Engineer: An exposed phenylalanine sits on a strand of our target, a SPOR domain-containing protein from Aureivirga. The binder is an antibody Fv.

The target sequence is: MNAQVDQSSDISELIEKKRDFNKNHDNFIDGYQIQLFNGKEAETRKRKKEFEKDFPEIEVSLFYFNPDWRLRIGNFKTRLEATKVLNKIKSKYRGARILETKIIY

The starting design is: VH: EVQLQQSGAELVRPGALVKLSCKASGFTSTSFFMHWVKQRPEQGLEWIGRIIPHNGSTIYDPKFQGKASITADTSSNTAYLQLSSLTSEDTAVYYCARGRLEYYPSDDVYWGQGTSVTVSS VL: DIQMTQSPASLSVSVGETVTITCRASENIRNYLAWYQQKQGKSPQLLVYAASILVDGVPSRFSGSGSGTQYSLKINSLQSEDFGNYYCQHNVILLPQTFGGGTKLEIK

Computed backbone of the complex, before any changes:
């Protein structure tokens, strides 16, 4: 069991409040993301710029999940898809890890 | 370089139909939201709806139900906005915008240059 | 659906002044809120996401704040290039992602 998904409870709550509208929404499923880094704002923004230089073809986004700033890649339907991307970046980003999370698909 | 390229300006008659396009290029991900936004002259931004191109799922603002139809062609990386039964109220600039397929807000947002639609009698 | 009420509709202010634009959501949007700037004839540009996070390259005189249903965009020491239109937008992705009515910021 993985307790890495701290954002899915917030999203689940929003969905629950609107469940009649979105009850049959096919987009909300279990999936995967890659987390590159988490920490303080300045360091996280620095790491984002470094990543964008190293892998300009890979989209990375900056998130704030109080109290941490986080960098995340992708929404992957399967672990295999996430692992393929992880393997591309792992030699330079050894702390990157796959998270099990709710995604929109 | 990533960009959204929108189709050219349209001059149309009332009652006609128009189909606008928005082509995405330079992106590596095929999983994203494509949004459409309306802006009448000297007016604010109005969110029309969005599509998830790979599965065709759409959500519309109720004000645009029956007016707007959003579709996508994943083979050409193009999203479309079709507007029917045009009136002068449809005279506007129409933007597409691409967002990350993600629950939480992020900085990964791109806008097209806009397409002007003029409905004149 | 969530209504966004933005105020004021317009402001006429001098360079160097501090401006605050507010946005109220009809229900809790959990900081899923963006602020956009739109200059004449241009596409909107994202300034702030998640209520308070500045997009890289946005001047630090801009700041976003708020929570729940009440949000603000503040511009300290206004510059001449800041005039234009400002919009809030909620980003609750399973709903229509409506914009506020906009604020026209004019240099006096």
């Amino acid at each position: 069991m993985n307790a890495q998904v701290d954002q899915s409870s917030d999203i689940s709550e929003l969905i629950e409040k609107k469940r009649d509208f979105n009850k049959n929404h096919d987009n909300f499923i279990d999936g995967y993301q890659i987390q590159l880094f988490n920490g303080k704002e300045a360091e996280t923004r620095k790491r984002k710029k470094e990543f964008e230089k190293d892998f300009p073809e890979i989209e990375v986004s900056l998130f704030y999940f109080n109290p941490d700033w986080r960098l995340r890649i992708g929404n992957f339907k399967t672990r295999l898809e996430a692992t393929k991307v992880l393997n591309k970046i792992k030699s330079k980003y050894r702390g990157a890890r796959i998270l099990e999370t709710k995604i929109i698909y | 370089e990533v960009q959204l390229q929108q189709s050219g300006a349209e001059l149309v008659r009332p009652g006609a139909l128009v189909k606008l396009s928005c082509k995405a290029s330079g992106f590596t991900s095929t999983s994203f939201f494509m949004h459409w936004v309306k802006q009448r002259p000297e007016q604010g931004l109005e969110w029309i709806g969005r599509i998830i191109p790979h599965n065709g799922s759409t959500i519309y603002d109720p004000k645009f139900q029956g007016k707007a139809s959003i579709t996508a062609d994943t083979s050409s990386n193009t999203a479309y906005l079709q507007l029917s039964s045009l009136t002068s109220e449809d005279t506007a600039v129409y933007y597409c915008a691409r967002g990350r397929l993600e629950y939480y807000p992020s900085d990964d947002v791109y806008w097209g240059q806009g397409t002007s639609v003029t409905v004149s009698s | 659906d969530i209504q966004m009420t933005q105020s004021p509709a317009s402001l006429s202010v001098s360079v160097g002044e501090t401006v605050t634009i507010t946005c109220r959501a009809s229900e809790n949007i959990r900081n899923y809120l963006a602020w956009y700037q739109q200059k004449q004839g241009k596409s909107p540009q994202l300034l702030v996401y998640a209520a308070s996070i500045l997009v890289d390259g946005v001047p630090s005189r801009f700041s976003g704040s708020g929570s729940g249903t009440q949000y603000s965009l503040k511009i300290n020491s206004l510059q001449s290039e800041d005039f234009g239109n400002y919009y809030c937008q909620h980003n609750v992705i399973l709903l229509p992602q409506t914009f506020g009515g906009g604020t026209k910021l004019e240099i006096k």

Analyst: That is Phe63. Binder residues carry VH or VL, numbered sequentially along each chain; all other residues are the target's. Every structure and binding outcome here is computed, not measured.

Engineer: Is a candidate with VH N55R and VL L95P predicted to bind more weakly than the starting design, or more strongly?

Analyst: Much more weakly, the prediction says. VH Asn55 hydrogen-bonds to the Tyr105 backbone, and VL Leu95 rests on Lys18. Arginine may be too long for that bond, and proline restricts the loop, but the candidate has no reliable placement to inspect.

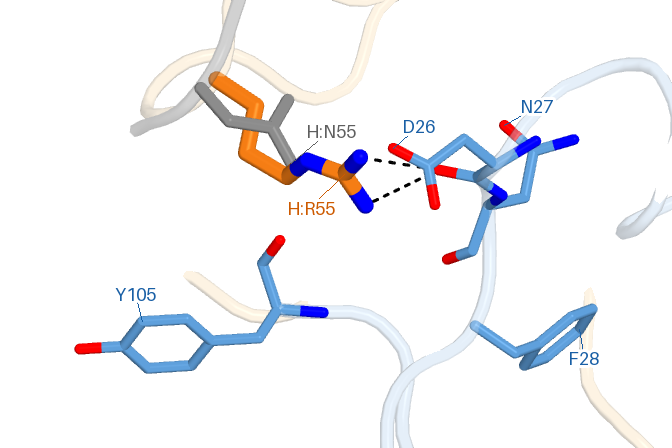
VH N55R near target Asn27 and Tyr105, with the old side chain gray, the new one orange and target residues blue. Here and below, any dashes link polar atoms that lie close in one sampled model; some don't hold up in repeat predictions, and the text doesn't count them.

Engineer: Should I expect VH R100E, VL Y49F and VL L95I to boost binding?

Analyst: No, expect a steep decline. VH Arg100 hydrogen-bonds to Ser61 and the Arg72 backbone, VL Tyr49 to the Leu62 backbone. Phenylalanine lacks that hydroxyl, glutamate could repel nearby Glu59, and isoleucine reshapes the Lys18 contact. With the pose uncertain, these remain inferences.

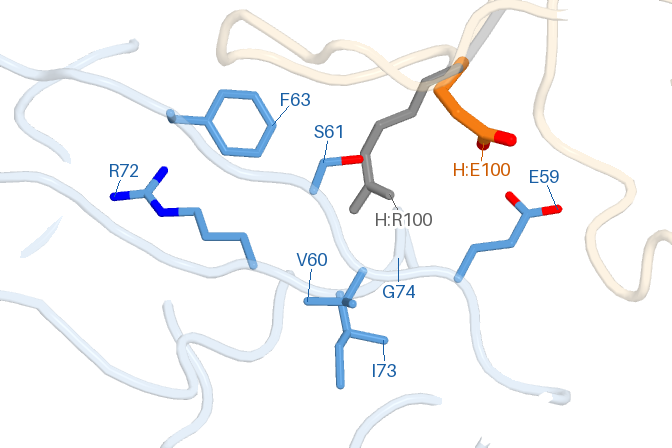
VH R100E, laid onto the earlier pose, near target Glu59, Ser61 and Arg72.

Engineer: In which direction do VH S57N and VH D108N push predicted binding?

Analyst: Downward, as modelled. VH Ser57 hydrogen-bonds to Asn27, while VH Asp108 sits near the like-charged Glu59. Removing that charge sounds helpful, but no dependable pose emerges, and I cannot separate the two changes.

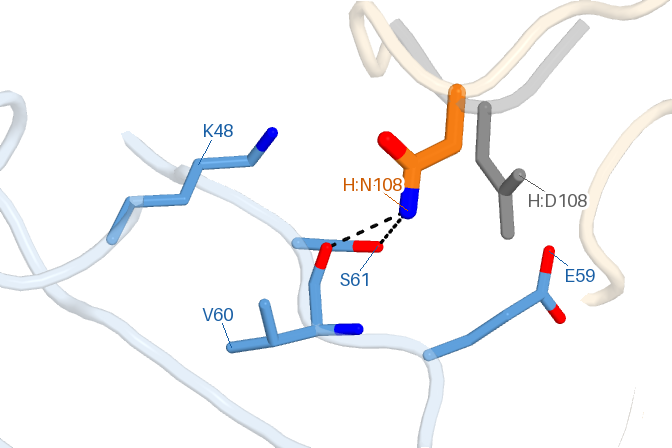
VH D108N near target Lys48, Glu59 and Ser61.

Engineer: Is predicted binding weaker or stronger with VH R50L, VL Y49L and VL L94Q?

Analyst: Far weaker, most likely. VH Arg50 only grazes Asn27, but VL Tyr49 both bonds to and lies against Leu62, and VL Leu94 covers Ile15. Losing the tyrosine or making a greasy contact polar could hurt, though the new arrangement is unresolved.

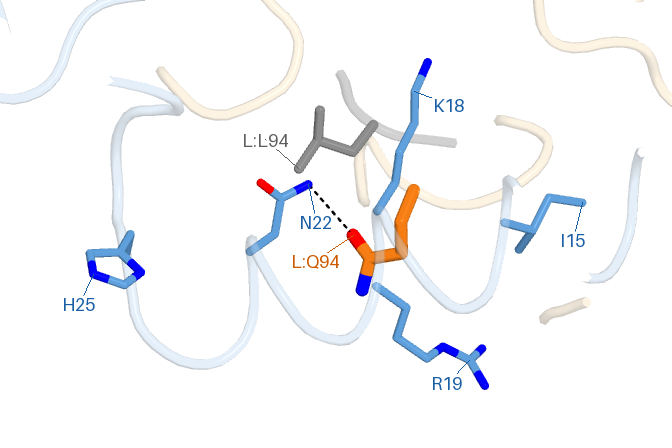
VL L94Q near target Ile15 and Lys18.

Engineer: Should I expect a boost from VH Y104M, VH D107E and VL Y32I?

Analyst: Yes, a boost is likely, and this becomes the working design. VH Met104 keeps the tyrosine's contacts with Phe63 and Phe65 while releasing Gln7 and Ile11; flexible methionine often fits well against aromatic rings. The longer VH Glu107 trades a salt bridge with Lys48 for one with Arg45. VL Ile32 holds Ile11 but lets go of Leu14. The pose also shifts, easing the repulsion between VH Asp108 and Glu59, so no single change gets the credit.

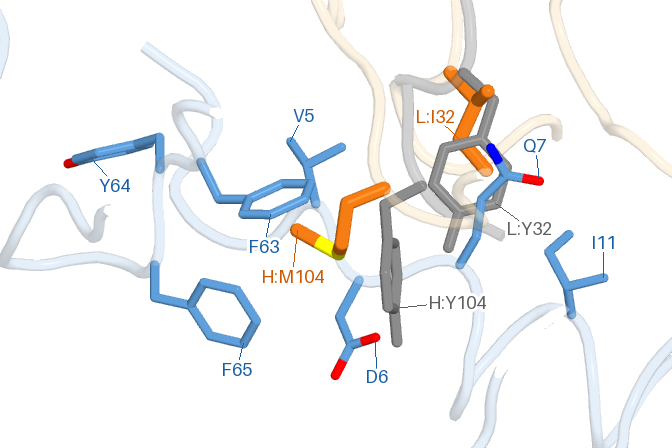
VH Y104M and VL Y32I near target Ile11, Phe63 and Phe65.

Engineer: Which way do VH R100T and VH D108N move modelled binding?

Analyst: Upward in the prediction, so both join the working design. VH Arg100 engages Glu59 and Ser61, which the smaller threonine scarcely reaches. VH Asn108 gives up the aspartate's salt bridge with Lys48 but hydrogen-bonds to Glu59, Ser61 and the Val60 backbone, as an amide donor can. VH Phe27 also settles onto Glu57, Ile58 and Glu59. VH D108N appeared in a losing candidate earlier, so context seems to matter; perhaps threonine makes room for it.

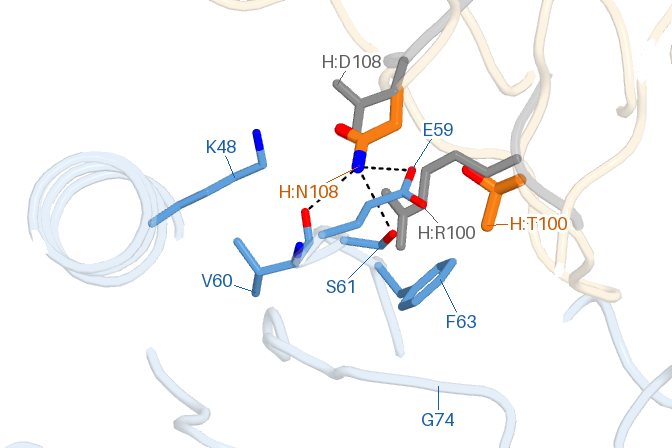
VH R100T and VH D108N near target Lys48, Glu59, Val60 and Ser61.

Engineer: Would VH N108S with VL E27Q be expected to bind more weakly than the working design, or more strongly?

Analyst: Much more weakly, most likely. Serine may be too short for the hydrogen bonds of VH Asn108, and glutamine cannot keep the salt bridge from VL Glu27 to Lys18. The model finds no convincing pose to tell these apart.

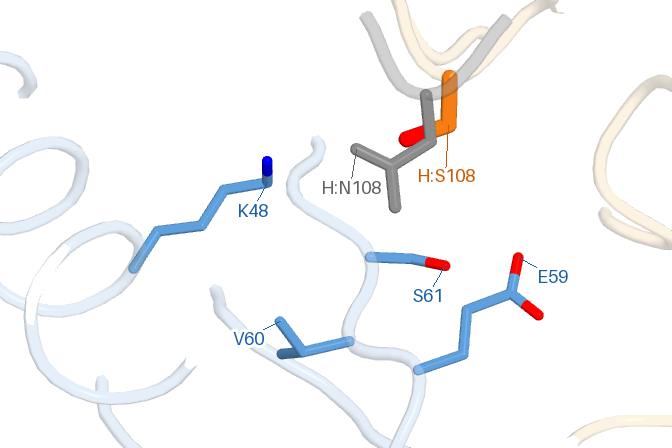
VH N108S near target Glu59, Val60 and Ser61.

Engineer: Should I expect VH M104Y and VL R30G to improve binding?

Analyst: No, expect a large drop, with an uncertain pose. Tyrosine returns where VH Met104 touches Gln7, Phe63 and Phe65. Glycine strips away the contact of VL Arg30 with Asp10 and its salt bridge to Glu13, so this does not isolate methionine's value.

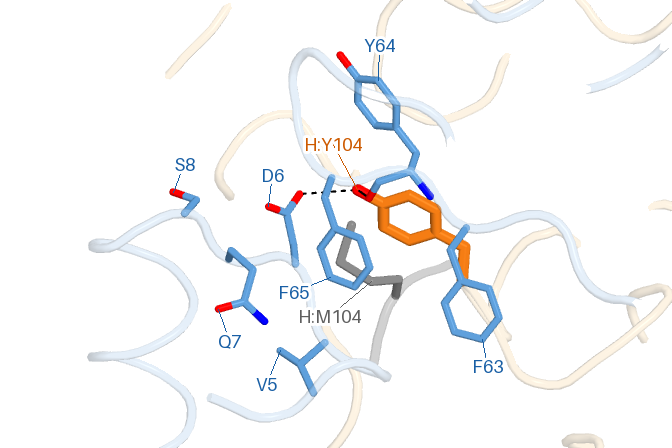
VH M104Y near target Gln7, Phe63 and Phe65.

Engineer: In which direction do VL D56H and VL I93F push computed binding?

Analyst: Sharply downward, by prediction. The salt bridge from VL Asp56 to Lys49 becomes a hydrogen bond. VL Phe93 reaches beyond Ile104 to Ile11, Ile15 and Phe28, yet VH Phe27 loses Glu57 and Ile58, and VH Thr28 loses its backbone bond to Glu57. Added bulk on one side may pry the other loose.

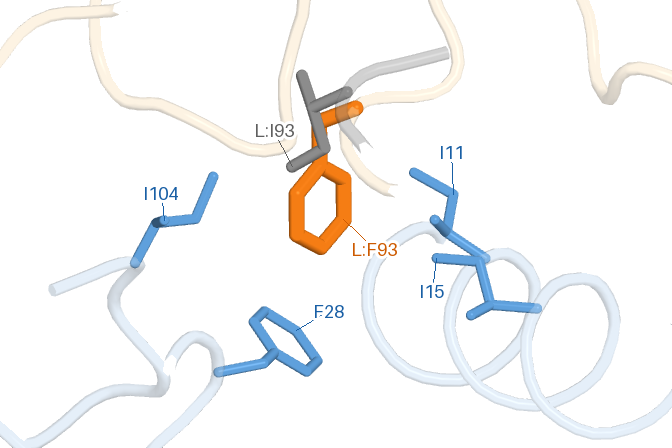
VL I93F near target Ile11, Ile15, Phe28 and Ile104.

Engineer: Do VH S57A and VH R98K make predicted binding weaker or stronger?

Analyst: Weaker, most likely. Neither residue at VH position 57 has a lasting contact, and VH Lys98 keeps the arginine's salt bridge with Glu59. VH Phe27 does come off Glu57, Ile58 and Glu59, but the local contacts do not explain why.

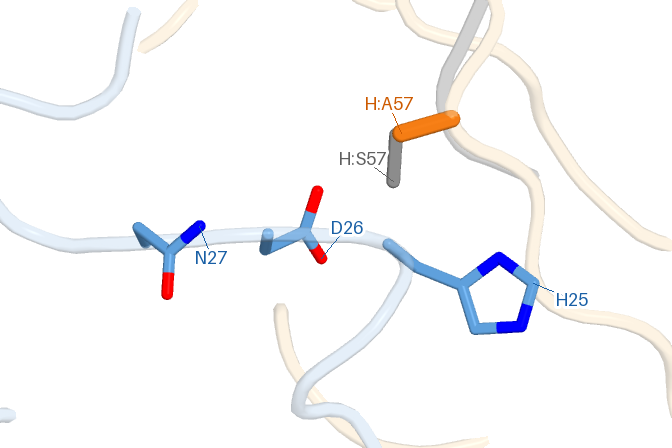
VH S57A near target His25, Asp26 and Asn27.

Engineer: Should I expect a gain from VH I52F and VH Y103H?

Analyst: No, a big decline is predicted, without a trustworthy pose. VH Tyr103 lies against Ile11, Phe28 and Ile104, a hydrophobic patch that smaller, more polar histidine may cover poorly. VH Ile52 just brushes Ile104, and phenylalanine could crowd that spot.

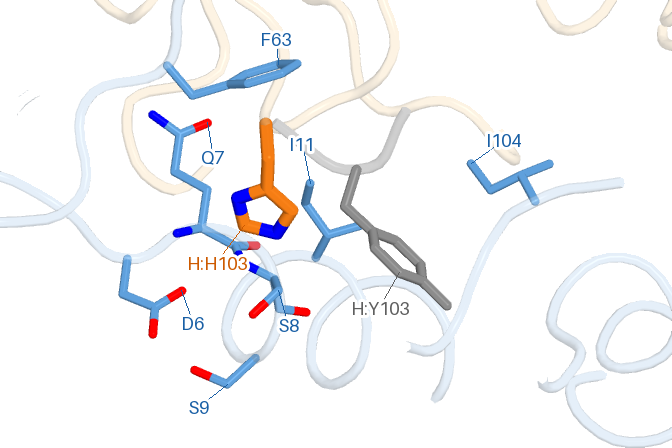
VH Y103H, laid onto the earlier pose, near target Ile11, Phe63 and Ile104.

Engineer: Where do VH S29L and VH P105A take predicted binding?

Analyst: Far downward, as computed. VH Ser29 has no persistent contact, and VH Pro105 touches Gln7. Alanine might loosen CDR-H3, or leucine disturb CDR-H1, but no settled pose confirms either idea.

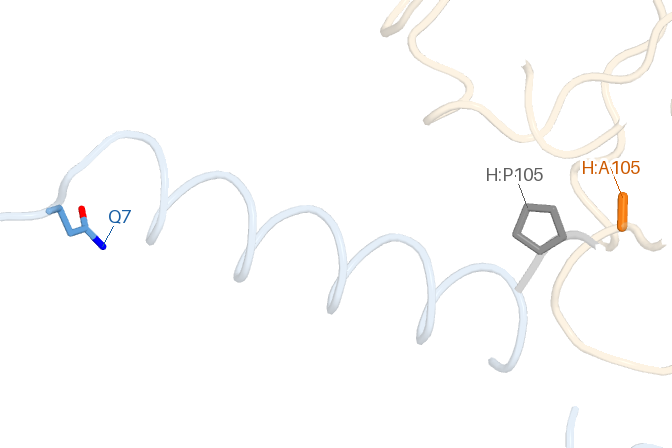
VH P105A near target Gln7.

Engineer: Is VH Y103F with VL I53A predicted to bind more weakly or more strongly?

Analyst: Far more weakly, most likely. VH Phe103 keeps Ile11, Phe28 and Ile104 and adds Ser8, Lys102 and Ile103. VL Ala53 still meets Tyr64 and Trp69, though with less surface than isoleucine offers. Meanwhile VH Phe27 again leaves the Glu57 loop, which may outweigh the local gains.

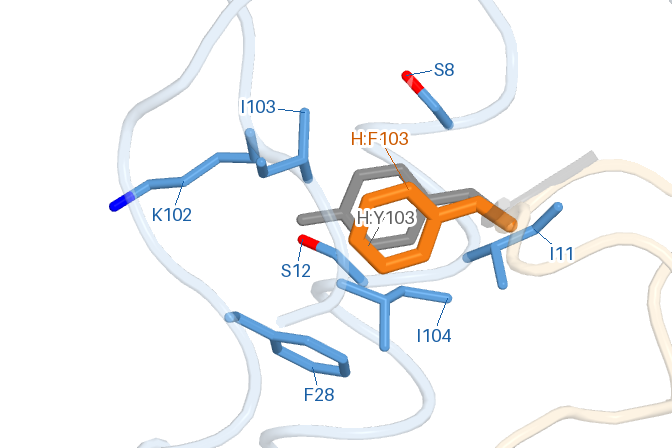
VH Y103F near target Ile11, Phe28, Lys102 and Ile104.

Engineer: Should I expect VH E107P and VL I29Y to boost binding?

Analyst: No, expect a major loss. Proline cannot make the salt bridge from VH Glu107 to Arg45, and tyrosine adds bulk where VL Ile29 only skims Leu14. Either could matter, since the placement is unclear.

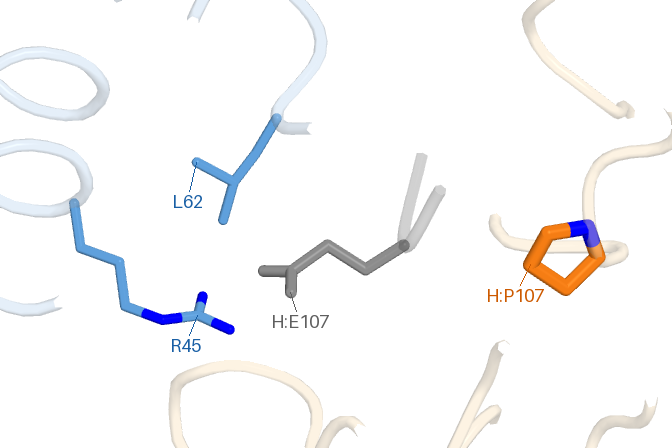
VH E107P, laid onto the earlier pose, near target Arg45 and Leu62.

Engineer: In which direction are VH F27G and VH E107G expected to push binding?

Analyst: Steeply downward in the model, which cannot place the binder reliably. The glycines remove both the ring against Glu57, Ile58 and Glu59 and the charge paired with Arg45. They also add flexibility, which could compound the loss.

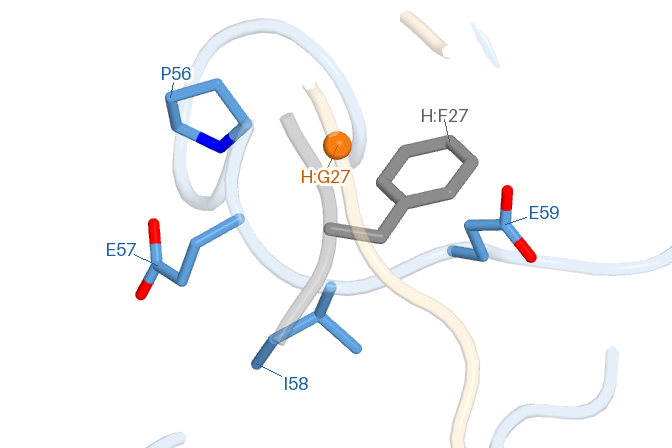
VH F27G near target Glu57, Ile58 and Glu59.

Engineer: Is modelled binding weaker or stronger with VH E102A and VL I32F?

Analyst: Stronger, most likely, and both enter the working design. VH Ala102 drops the glutamate's hydrogen bond to Gln33 but stays on Phe63. VL Phe32 has no stable contact, whereas the isoleucine touched Ile11. Elsewhere, VH Leu101 gains Tyr105, VH Asn108 bonds to Lys48, and VH Thr28 adds a bond to the Glu57 backbone. Removing a charge beside an aromatic ring may help the loop settle, but the changes are not tested apart.

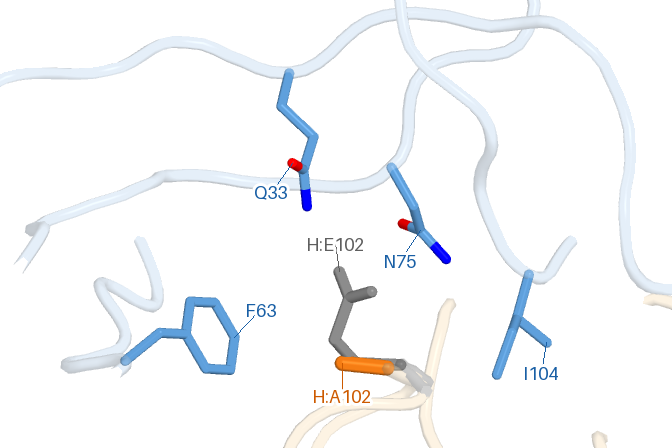
VH E102A near target Gln33 and Phe63.

Engineer: Should I expect a boost from VH S31N and VL L54K?

Analyst: No, expect essentially no change, so the working design stays. VH Asn31 bonds to the Asn75 backbone, which serine hardly reaches, but the new contacts of VH Thr28 and VH Leu101 disappear, perhaps cancelling that gain. VL position 54 bonds to Arg45 through its backbone, which lysine preserves.

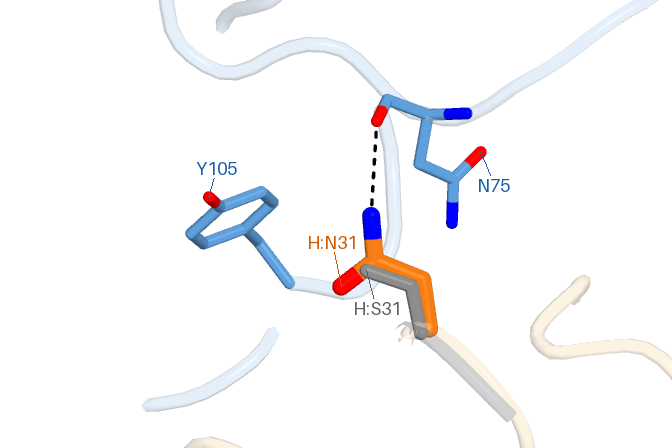
VH S31N near target Asn75 and Tyr105.

Engineer: Which design comes out best overall?

Analyst: The one carrying VH R100T, E102A, Y104M, D107E and D108N, plus VL Y32F, reached by way of isoleucine. It is predicted to bind far better than the start, and its interface is modelled with confidence.

Its sequence is: VH: EVQLQQSGAELVRPGALVKLSCKASGFTSTSFFMHWVKQRPEQGLEWIGRIIPHNGSTIYDPKFQGKASITADTSSNTAYLQLSSLTSEDTAVYYCARGTLAYMPSENVYWGQGTSVTVSS VL: DIQMTQSPASLSVSVGETVTITCRASENIRNFLAWYQQKQGKSPQLLVYAASILVDGVPSRFSGSGSGTQYSLKINSLQSEDFGNYYCQHNVILLPQTFGGGTKLEIK

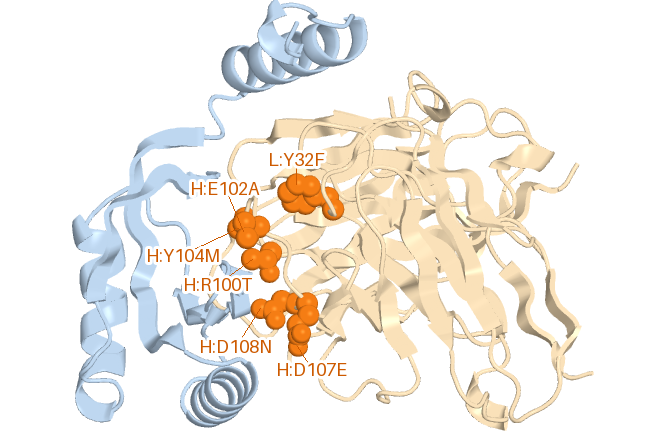
The final complex, target pale blue and binder pale orange, with side chains that differ from the start as orange spheres.

Engineer: So what does this target want from a binder?

Analyst: The predictions favor nonpolar side chains over the strands: VH Ala102 on Phe63, VH Met104 on Phe63 and Phe65, and VL Ile53 on Tyr64 and Trp69. Phe28 and Ile104 take VH Tyr103 and VL Ile93, with VH Phe33 and VH Leu101 also covering Ile104.

Around these, they favor matched polar partners: acidic VH Glu107 for Arg45, acidic VL Asp56 for Lys49, and basic VH Arg98 for Glu59. A neutral amide at VH position 108, together with a small threonine at VH position 100, suits Lys48, Glu59 and Ser61. The Glu57 loop takes the ring of VH Phe27 and hydrogen bonds from VH Thr28.

They argue against giving up the salt bridges to Arg45 and Lys49, introducing glycine or proline at contact positions, and adding local packing while VH Phe27 slips off its loop. Because the changes come in groups, these preferences are firmer for combinations than for any single residue.